The surface that this nanobody covers on the DNA translocase FtsK of Enterobacterales consists of two helical segments and the loops around them. It is largely polar, with several arginines, exposed backbone groups and a tyrosine that offers an aromatic face for packing.

The target sequence is: MKRVAPQPENYDLQDDKLYPDAVQFVQTSGRATISGLQRHFRIGYNRAAHLIEAMERKGVVSAPTHDGTRTVIGEVVQ

The starting nanobody sequence is: EVQLVESGGRLVRTGGSLRLSCAASGLTLPDSFDSWFRQAPGKEREVVADIERAGGRTWHADFVKGRFTISRDNAKNTVYLQMNSLKPEDTAVYYCARIEDLGGHDKLHWGQGTQVTVSS

Structure prediction before any mutation:
């Protein structure tokens, strides 16, 4: 499985203004994918990857499995 | 199965220009994105630019903004990277990639890469 880590951009990961909306989208849709964020928010790969990895760090989505699948944490509990 | 083949990489001088091509074959999903990545020796692969297949919207990394442009020719099923004002730091193997959302996971297809070398 080949995965490319996101690289630094001109904005702070902690300060991405899309983060709350991205969390809501992922929690509502169950779709925790880079391409899903790219399509929904009309953003590039790097920004979408940063958002997904921030969600992983904050416990919103799981780490990816060997096939790249992530799950939304707490969706079943909530 | 999607197959991607890059071409056009070569040795160029600092300040020069180069256009890379990525020919795709196989079934194309309408909700996919095409991208250029690069990998310099001893470094991790990094995204350079991407293009939405359905809408044609583009994004470029800050370190290439104003110098590199991603584009697409749908009739030829080919993605391009126009590289201007090349610097030695742009020396890398350039890969084209396609990302698709299949059943809730990202599926990333890679080409074999094309070498770009920028001399001082």
């Amino acid at each position: 499985m080949k995965r490319v880590a996101p690289q630094p951009e001109n904005y702070d990961l902690q300060d991405d203004k899309l983060y709350p909306d991205a969390v809501q989208f992922v929690q509502t849709s169950g779709r925790a994918t880079i391409s899903g964020l790219q399509r929904h928010f009309r953003i590039g790969y790097n920004r979408a990857a940063h958002l997904i990895e921030a969600m992983e760090r904050k416990g919103v989505v799981s780490a990816p499995t060997h096939d790249g699948t992530r799950t939304v944490i707490g969706e079943v509990v909530q | 199965e999607v197959q991607l083949v890059e071409s056009g990489g070569r040795l160029v001088r600092t300040g020069g220009s180069l256009r890379l091509s990525c020919a795709a074959s196989g079934l194309t999903l309408p909700d996919s994105f095409d991208s250029w990545f690069r990998q310099a020796p001893g470094k991790e692969r990094e995204v350079v630019a991407d293009i939405e297949r359905a809408g044609g919207r583009t994004w470029h990394a800050d370190f290439v903004k104003g110098r590199f442009t991603i584009s697409r020719d749908n009739a030829k099923n080919t993605v391009y990277l126009q590289m201007n004002s090349l610097k030695p730091e742009d020396t890398a193997v350039y890969y084209c990639a396609r990302i698709e959302d299949l059943g809730g996971h990202d599926k990333l297809h890679w080409g074999q890469g094309t070498q770009v070398t920028v001399s001082s």

Residues are numbered sequentially along each chain, not by an antibody scheme. Every structure and every shift in binding described here comes from computation, not experiment.

In the starting model, the binder's CDR3 meets the helix that begins at target I34, with binder D101 and D106 supplying polar contacts. CDR1 lies against target Q38 and R39, CDR2 follows the target from R42 to Y45, and the binder's framework residues F37 and V47 rest on that same tyrosine. Each variant is made from, and compared with, the best design so far, called the template.

The first variant, R57K in CDR2, is predicted to be harmless but brings no gain, so the template stands. Binder R57 lies against target R42, placing two positive charges close together. Lysine keeps the packing without that close approach, while a backbone hydrogen bond between binder D31 and target R39 disappears. The two effects may offset each other, or both may be minor.

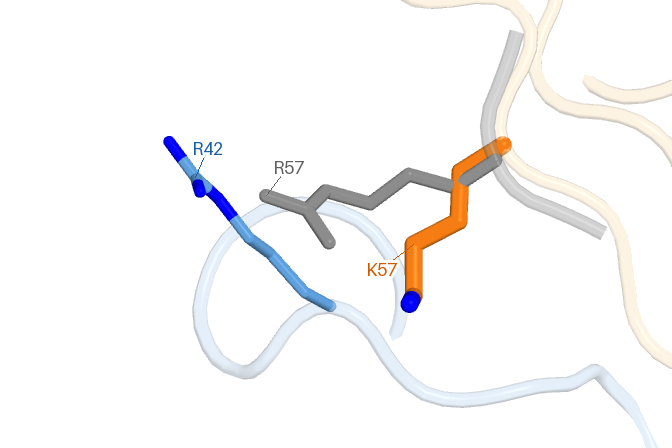
R57K beside target R42, with the old side chain in gray, the new one in orange and target residues in blue. Each close-up shows one of several predicted models, with close polar atoms joined by dashes; only those that persist from model to model count as bonds in the text.

With D106P and L108G, predicted affinity falls sharply. Binder D106 sits against target T33 and I34 and hydrogen bonds to the backbone of I34 and S35 and to the S35 side chain, whereas binder L108 has no lasting contact. The variant cannot be placed reliably on the target. Proline's inability to replace those bonds is the likelier cause, although the mutations are not separated.

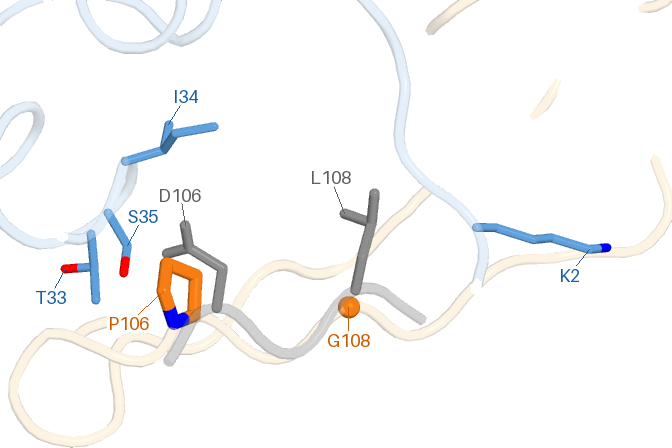
D106P and L108G overlaid on the template's pose, near target K2, T33, I34 and S35.

F33Y, in CDR1, underperforms in silico. The binder's phenylalanine rests against target Q38 and R39, whose long side chains offer some nonpolar surface. Tyrosine adds only a hydroxyl, yet the model no longer settles on a binding geometry, which suggests that the site lacks either room or a partner for that group.

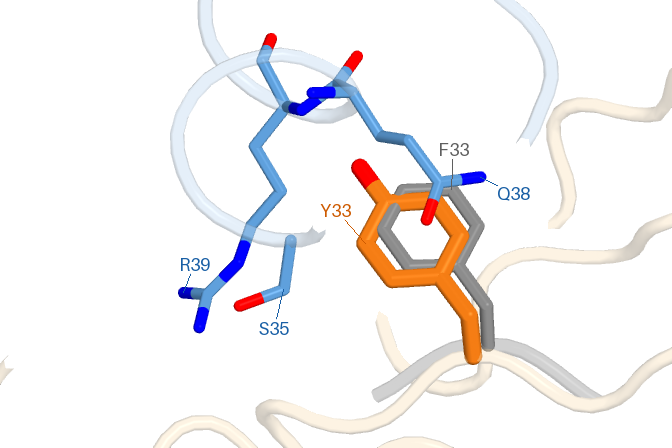
F33Y with target S35, Q38 and R39.

Combining D101Q with D106W is predicted to be very harmful. In the template, binder D101 forms a salt bridge with target R31 and a hydrogen bond with target T33, next to the bonds made by binder D106. No dependable complex emerges for the variant. Removing two negative charges from a basic surface while adding a bulky indole could explain this, but the share of each mutation is unknown.

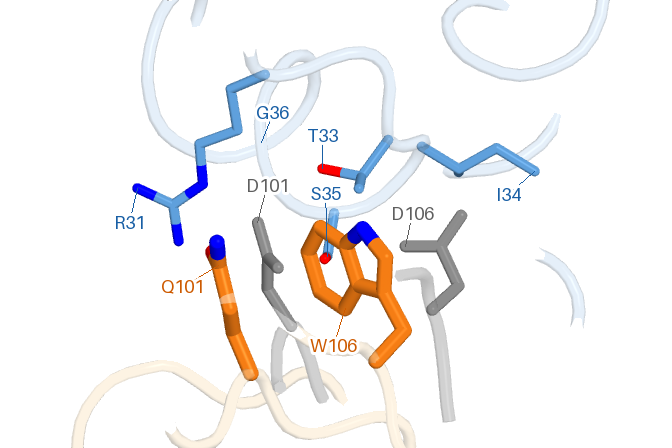
D106W and D101Q superimposed on the template's pose, with target R31, T33, I34, S35 and G36.

When F33Y is paired with G104R, the modelled interface deteriorates. Binder G104 only grazes target T33 in the template, and the variant's placement is too uncertain to show what arginine does. Since F33Y alone gives a similar result, disturbed packing at target Q38 and R39 would be explanation enough.

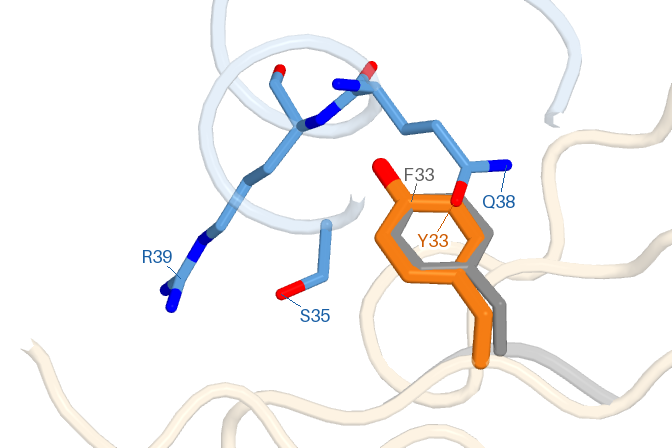
The F33Y site of this variant, facing target S35, Q38 and R39.

Predicted affinity falls with F33L. Leucine is hydrophobic like phenylalanine but lacks the flat ring that lies on target Q38 and R39, and its own contacts remain unresolved. Together with the tyrosine result, this implies that the site selects for shape as well as nonpolar character.

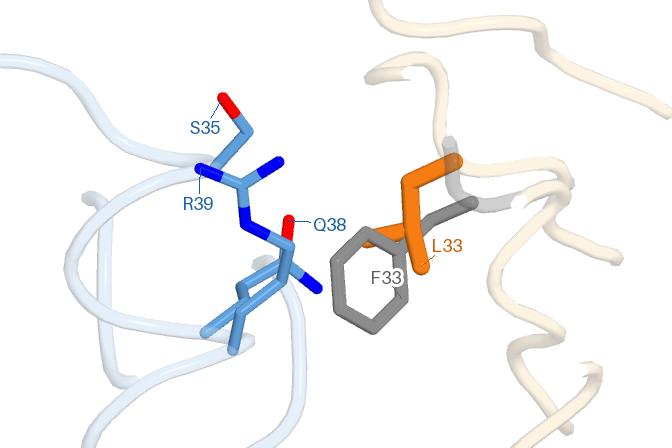
F33L next to target S35, Q38 and R39.

A variant carrying F33W, R57K, I99F and D101Y underperforms severely in silico. It puts larger aromatic groups at three contact positions, including binder I99, which packs against target I34, S35 and Y45, and it removes the charge that pairs with target R31. The model finds no convincing arrangement. Crowding and the missing salt bridge are both plausible causes, whereas R57K is neutral on its own.

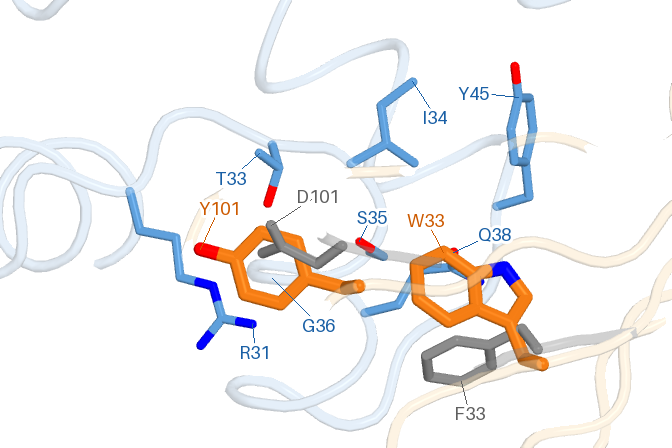
D101Y and F33W placed on the template's pose, among target residues including R31, T33, S35, Q38 and Y45.

H105Y together with D106N makes the modelled interface deteriorate greatly. In the template, binder H105 leans on target T69 while binder D106 engages target I34 and S35; the variant yields no trustworthy contacts. Asparagine nearly matches aspartate in shape but is uncharged, so the result hints that charge matters at position 106, though the tyrosine may contribute.

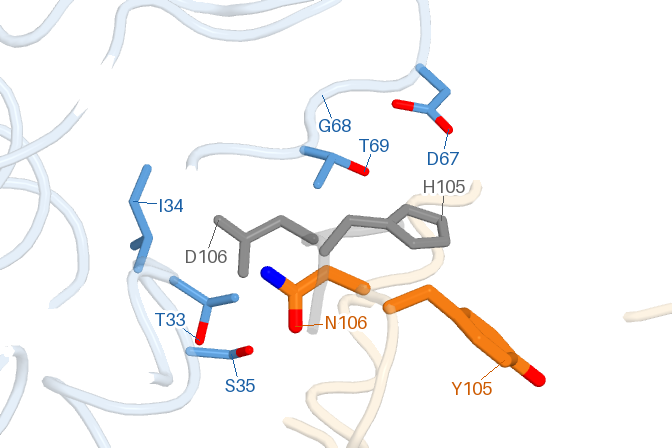
D106N and H105Y overlaid on the template's pose, with target T33 to S35 and D67 to T69.

D106E leaves predicted affinity essentially unchanged and is not carried forward. Glutamate reproduces aspartate's packing and its hydrogen bonds to target I34 and S35, while binder H105 exchanges packing on target T69 for a hydrogen bond. The first turn of a helix exposes backbone NH groups and carries a partial positive charge, and either carboxylate appears able to satisfy it.

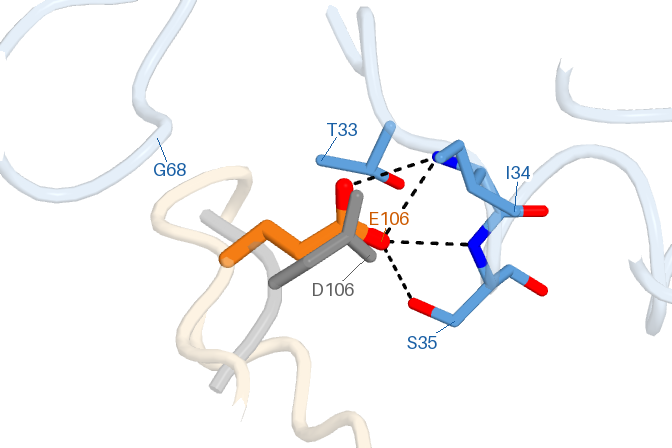
D106E with target T33, I34, S35 and G68.

The CDR2 mutation D50G is predicted to be harmful. Binder D50 lies against target G44 and hydrogen bonds to the backbone of target Y45, where another helical segment begins. Glycine has no side chain to do either and may also loosen the local backbone. These are inferences, since the variant has no well-defined position on the target.

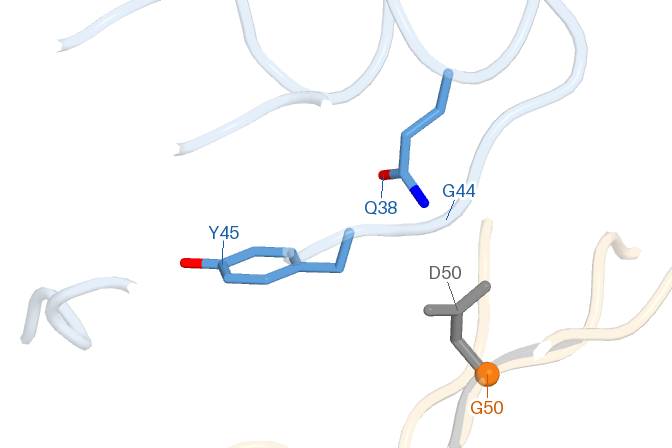
D50G set onto the template's pose, beside target Q38, G44 and Y45.

Taken together, D31V, R57Y, W59T and I99T perform about as well as the template in silico and are not retained. Binder V31 loses hold of target R39, Y57 packs against target R42 without a like charge, and T59 keeps target I43 and G44 but no longer reaches R42. Binder T99 only brushes target S35, and binder D106 loses its packing. In return, binder S32 and H105 hydrogen bond to target R39 and T69 respectively, and binder F33 reaches target S35. Gains and losses seem to balance.

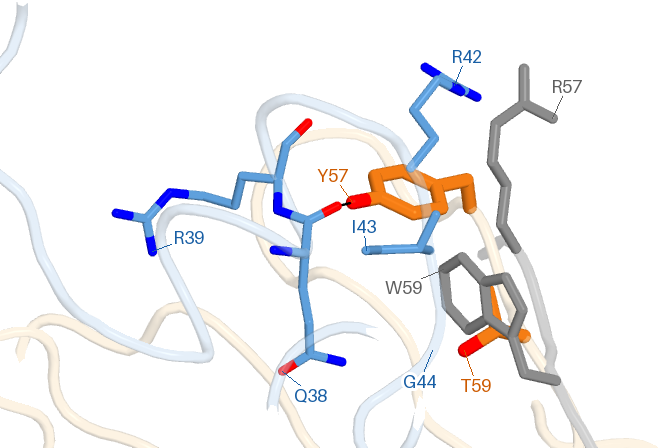
W59T and R57Y with target Q38, R39, R42, I43 and G44.

With W59Y and H105R, predicted affinity rises, and this variant becomes the template. Binder Y59 preserves tryptophan's packing along target R42, I43 and G44 and adds hydrogen bonds to the backbone of the first two. Binder R105 keeps the contact with target T69 and extends to target D67, an acidic residue that should suit its charge. Either mutation, or both, could account for the gain.

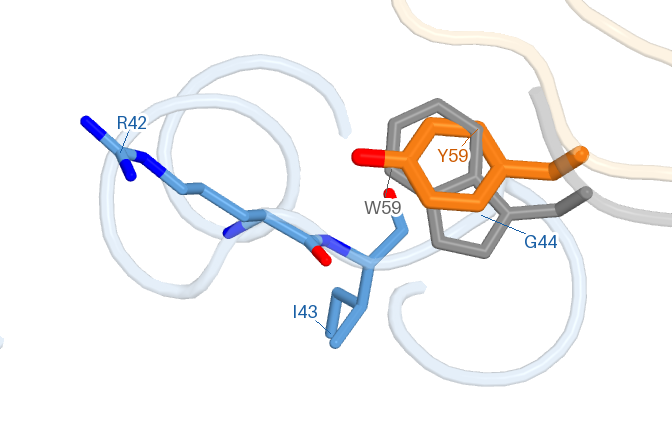
W59Y against target R42, I43 and G44.

The combination of Y59H, E100I, R105K and D106K is predicted to be highly harmful. It replaces both newly introduced side chains, alters binder E100, which scarcely meets target S35, and reverses the charge at binder position 106. The resulting complex is too uncertain to read. A lysine facing the backbone NH groups of target I34 and S35 is an obvious suspect, but it is not isolated here.

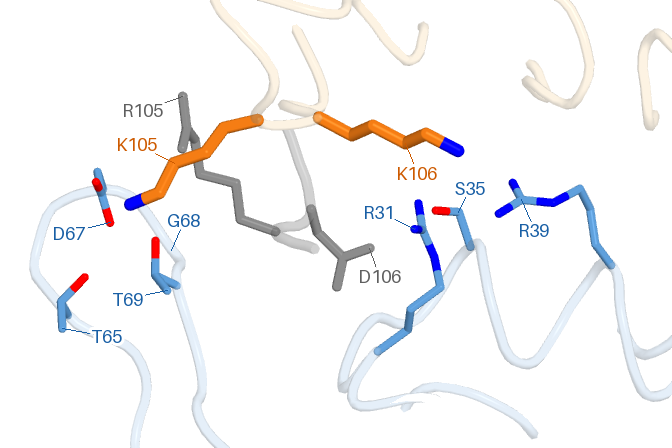
D106K and R105K superimposed on the template's pose, near target residues including R31, S35, R39, D67 and T69.

L108Y outperforms the template in silico and is carried forward. Binder L108 makes only glancing contact with target Y45, whereas the new tyrosine both packs against it and forms a hydrogen bond with it. Elsewhere in CDR3, binder G104 gains a backbone-to-backbone hydrogen bond with target R70, and binder R105 settles against target G68. The longer aromatic side chain may therefore help both directly and by seating the loop.

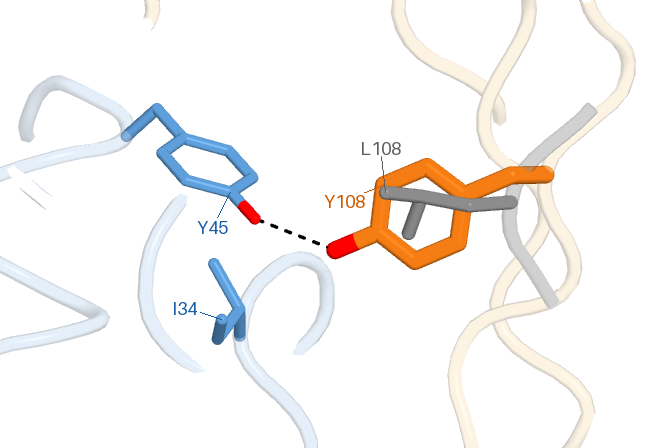
L108Y with target I34 and Y45.

Introducing F33L and D106Y makes predicted affinity fall steeply. In the current template, binder F33 rests on target S35 and Q38, and binder D106 still bonds to target I34 and S35. No reliable binding mode is found for the variant. F33L is already unfavorable in an earlier template, and exchanging the carboxylate for a large neutral ring probably adds to the damage.

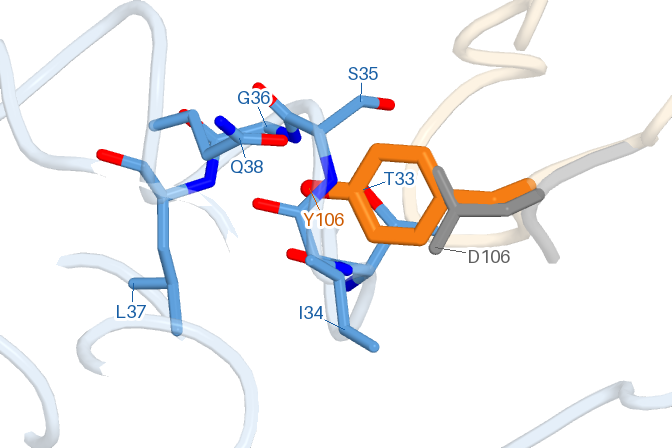
D106Y overlaid on the template's pose, along target T33 to Q38.

D106S alone causes the modelled interface to deteriorate severely. Serine can form hydrogen bonds, but it is shorter than aspartate and uncharged, and the model can no longer position the binder with any certainty. This variant isolates position 106. Set beside the tolerated glutamate, it suggests that the site at target I34 and S35 needs a carboxylate's charge, reach or both.

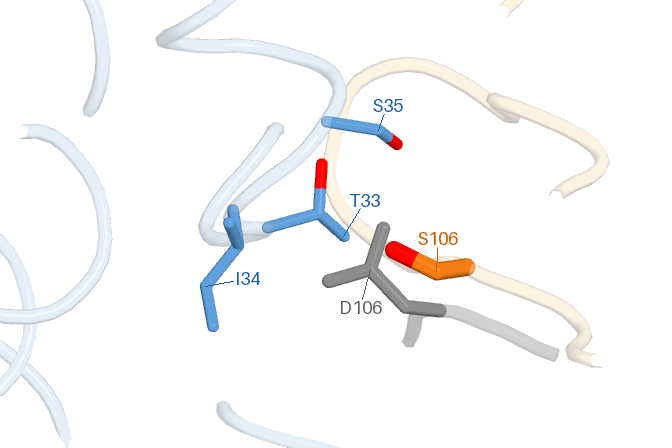
D106S placed on the template's pose, beside target T33, I34 and S35.

The pair Y59E and G103H underperforms in silico. Binder E59 touches only target G44, giving up tyrosine's packing and backbone hydrogen bonds at target R42 and I43. Binder H103 lacks glycine's faint contacts with target G30 to T33, and the hydrogen bonds from binder D50 to target Q38 and from binder G104 to target R70 disappear. Target R42 gains a salt bridge with binder E52 and a hydrogen bond from binder R57 to its backbone, but these apparently do not compensate.

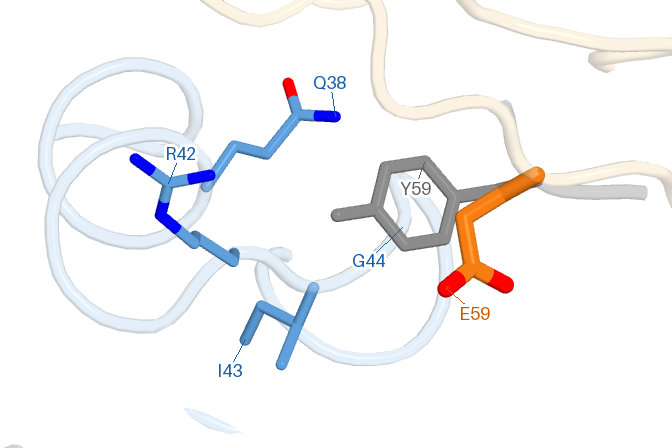
Y59E with target Q38, R42, I43 and G44.

G104R on its own is predicted to be helpful and joins the template. Binder R104 keeps the backbone hydrogen bond that glycine makes with target R70 and adds no steady contact, so the contacts do not explain the gain. One possibility is that replacing glycine restrains the loop. The result also points to F33Y as the liability in the earlier pairing, although the template has changed in between.

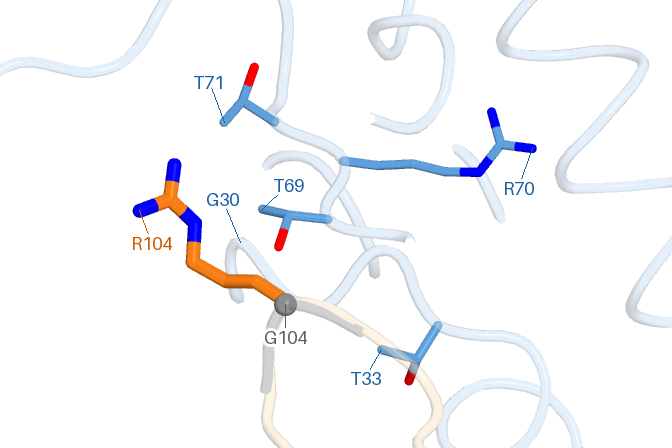
G104R near target G30, T33, T69, R70 and T71.

With L29S, R53Y, G55S and R104W, the modelled interface improves, and all four mutations are kept. Binder positions 29, 53 and 55 make no persistent contact with the target before or after. Binder W104 retains the backbone bond to target R70 and adds packing against target T69. That packing is the most visible explanation, but indirect effects of the other three cannot be excluded.

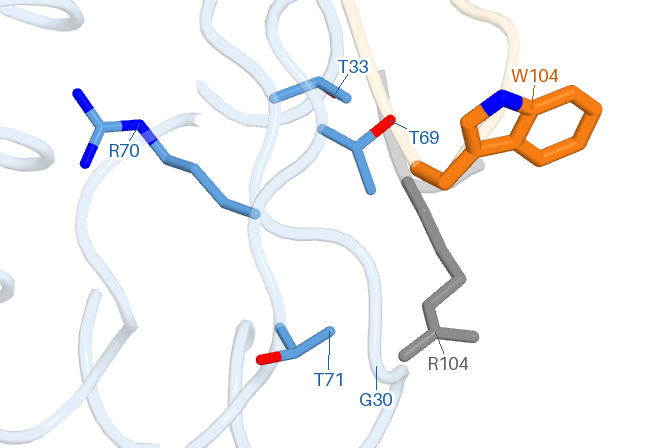
R104W with target G30, T33, T69, R70 and T71.

This variant is the best design overall. It differs from the starting nanobody by L29S, R53Y, G55S, W59Y, G104W, H105R and L108Y, far outperforms it in silico, and has a confidently modelled interface.

Its sequence is: EVQLVESGGRLVRTGGSLRLSCAASGLTSPDSFDSWFRQAPGKEREVVADIEYASGRTYHADFVKGRFTISRDNAKNTVYLQMNSLKPEDTAVYYCARIEDLGWRDKYHWGQGTQVTVSS

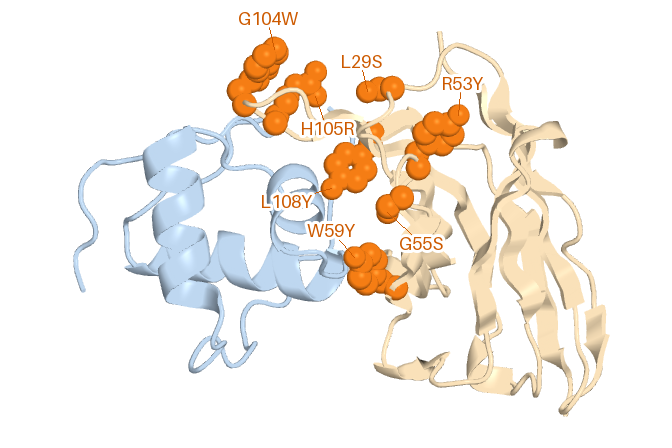
The whole final complex, with the target in pale blue, the binder in pale orange and the side chains that differ from the start as orange spheres.

Against this face of FtsK, the predictions favor above all a carboxylate at binder position 106, either aspartate or glutamate, to meet the backbone of target I34 and S35. They also favor keeping binder D50, which bonds to target Q38 and the backbone of Y45. Binder D101, which in the final model forms salt bridges with target R31 and R39, appears worth preserving too, although it is only ever mutated alongside other residues.

Around these acidic anchors, the models prefer particular aromatic side chains on the binder: phenylalanine at 33 against target S35, Q38 and R39, tyrosine at 108 against target Y45, and tyrosine at 59 along target R42 to G44. Both tyrosines combine packing with hydrogen bonding. Tryptophan at 104 and arginine at 105 cover the target loop from D67 to R70, though the support for these two, as for Y59, comes from combined mutations. Binder position 57 seems comparatively permissive. The predictions argue against a neutral or positive residue at 106, glycine at 50, and even conservative replacements of F33, and, less directly, against giving up the ring at 59 for an acid or loading several contact positions with larger aromatics at once.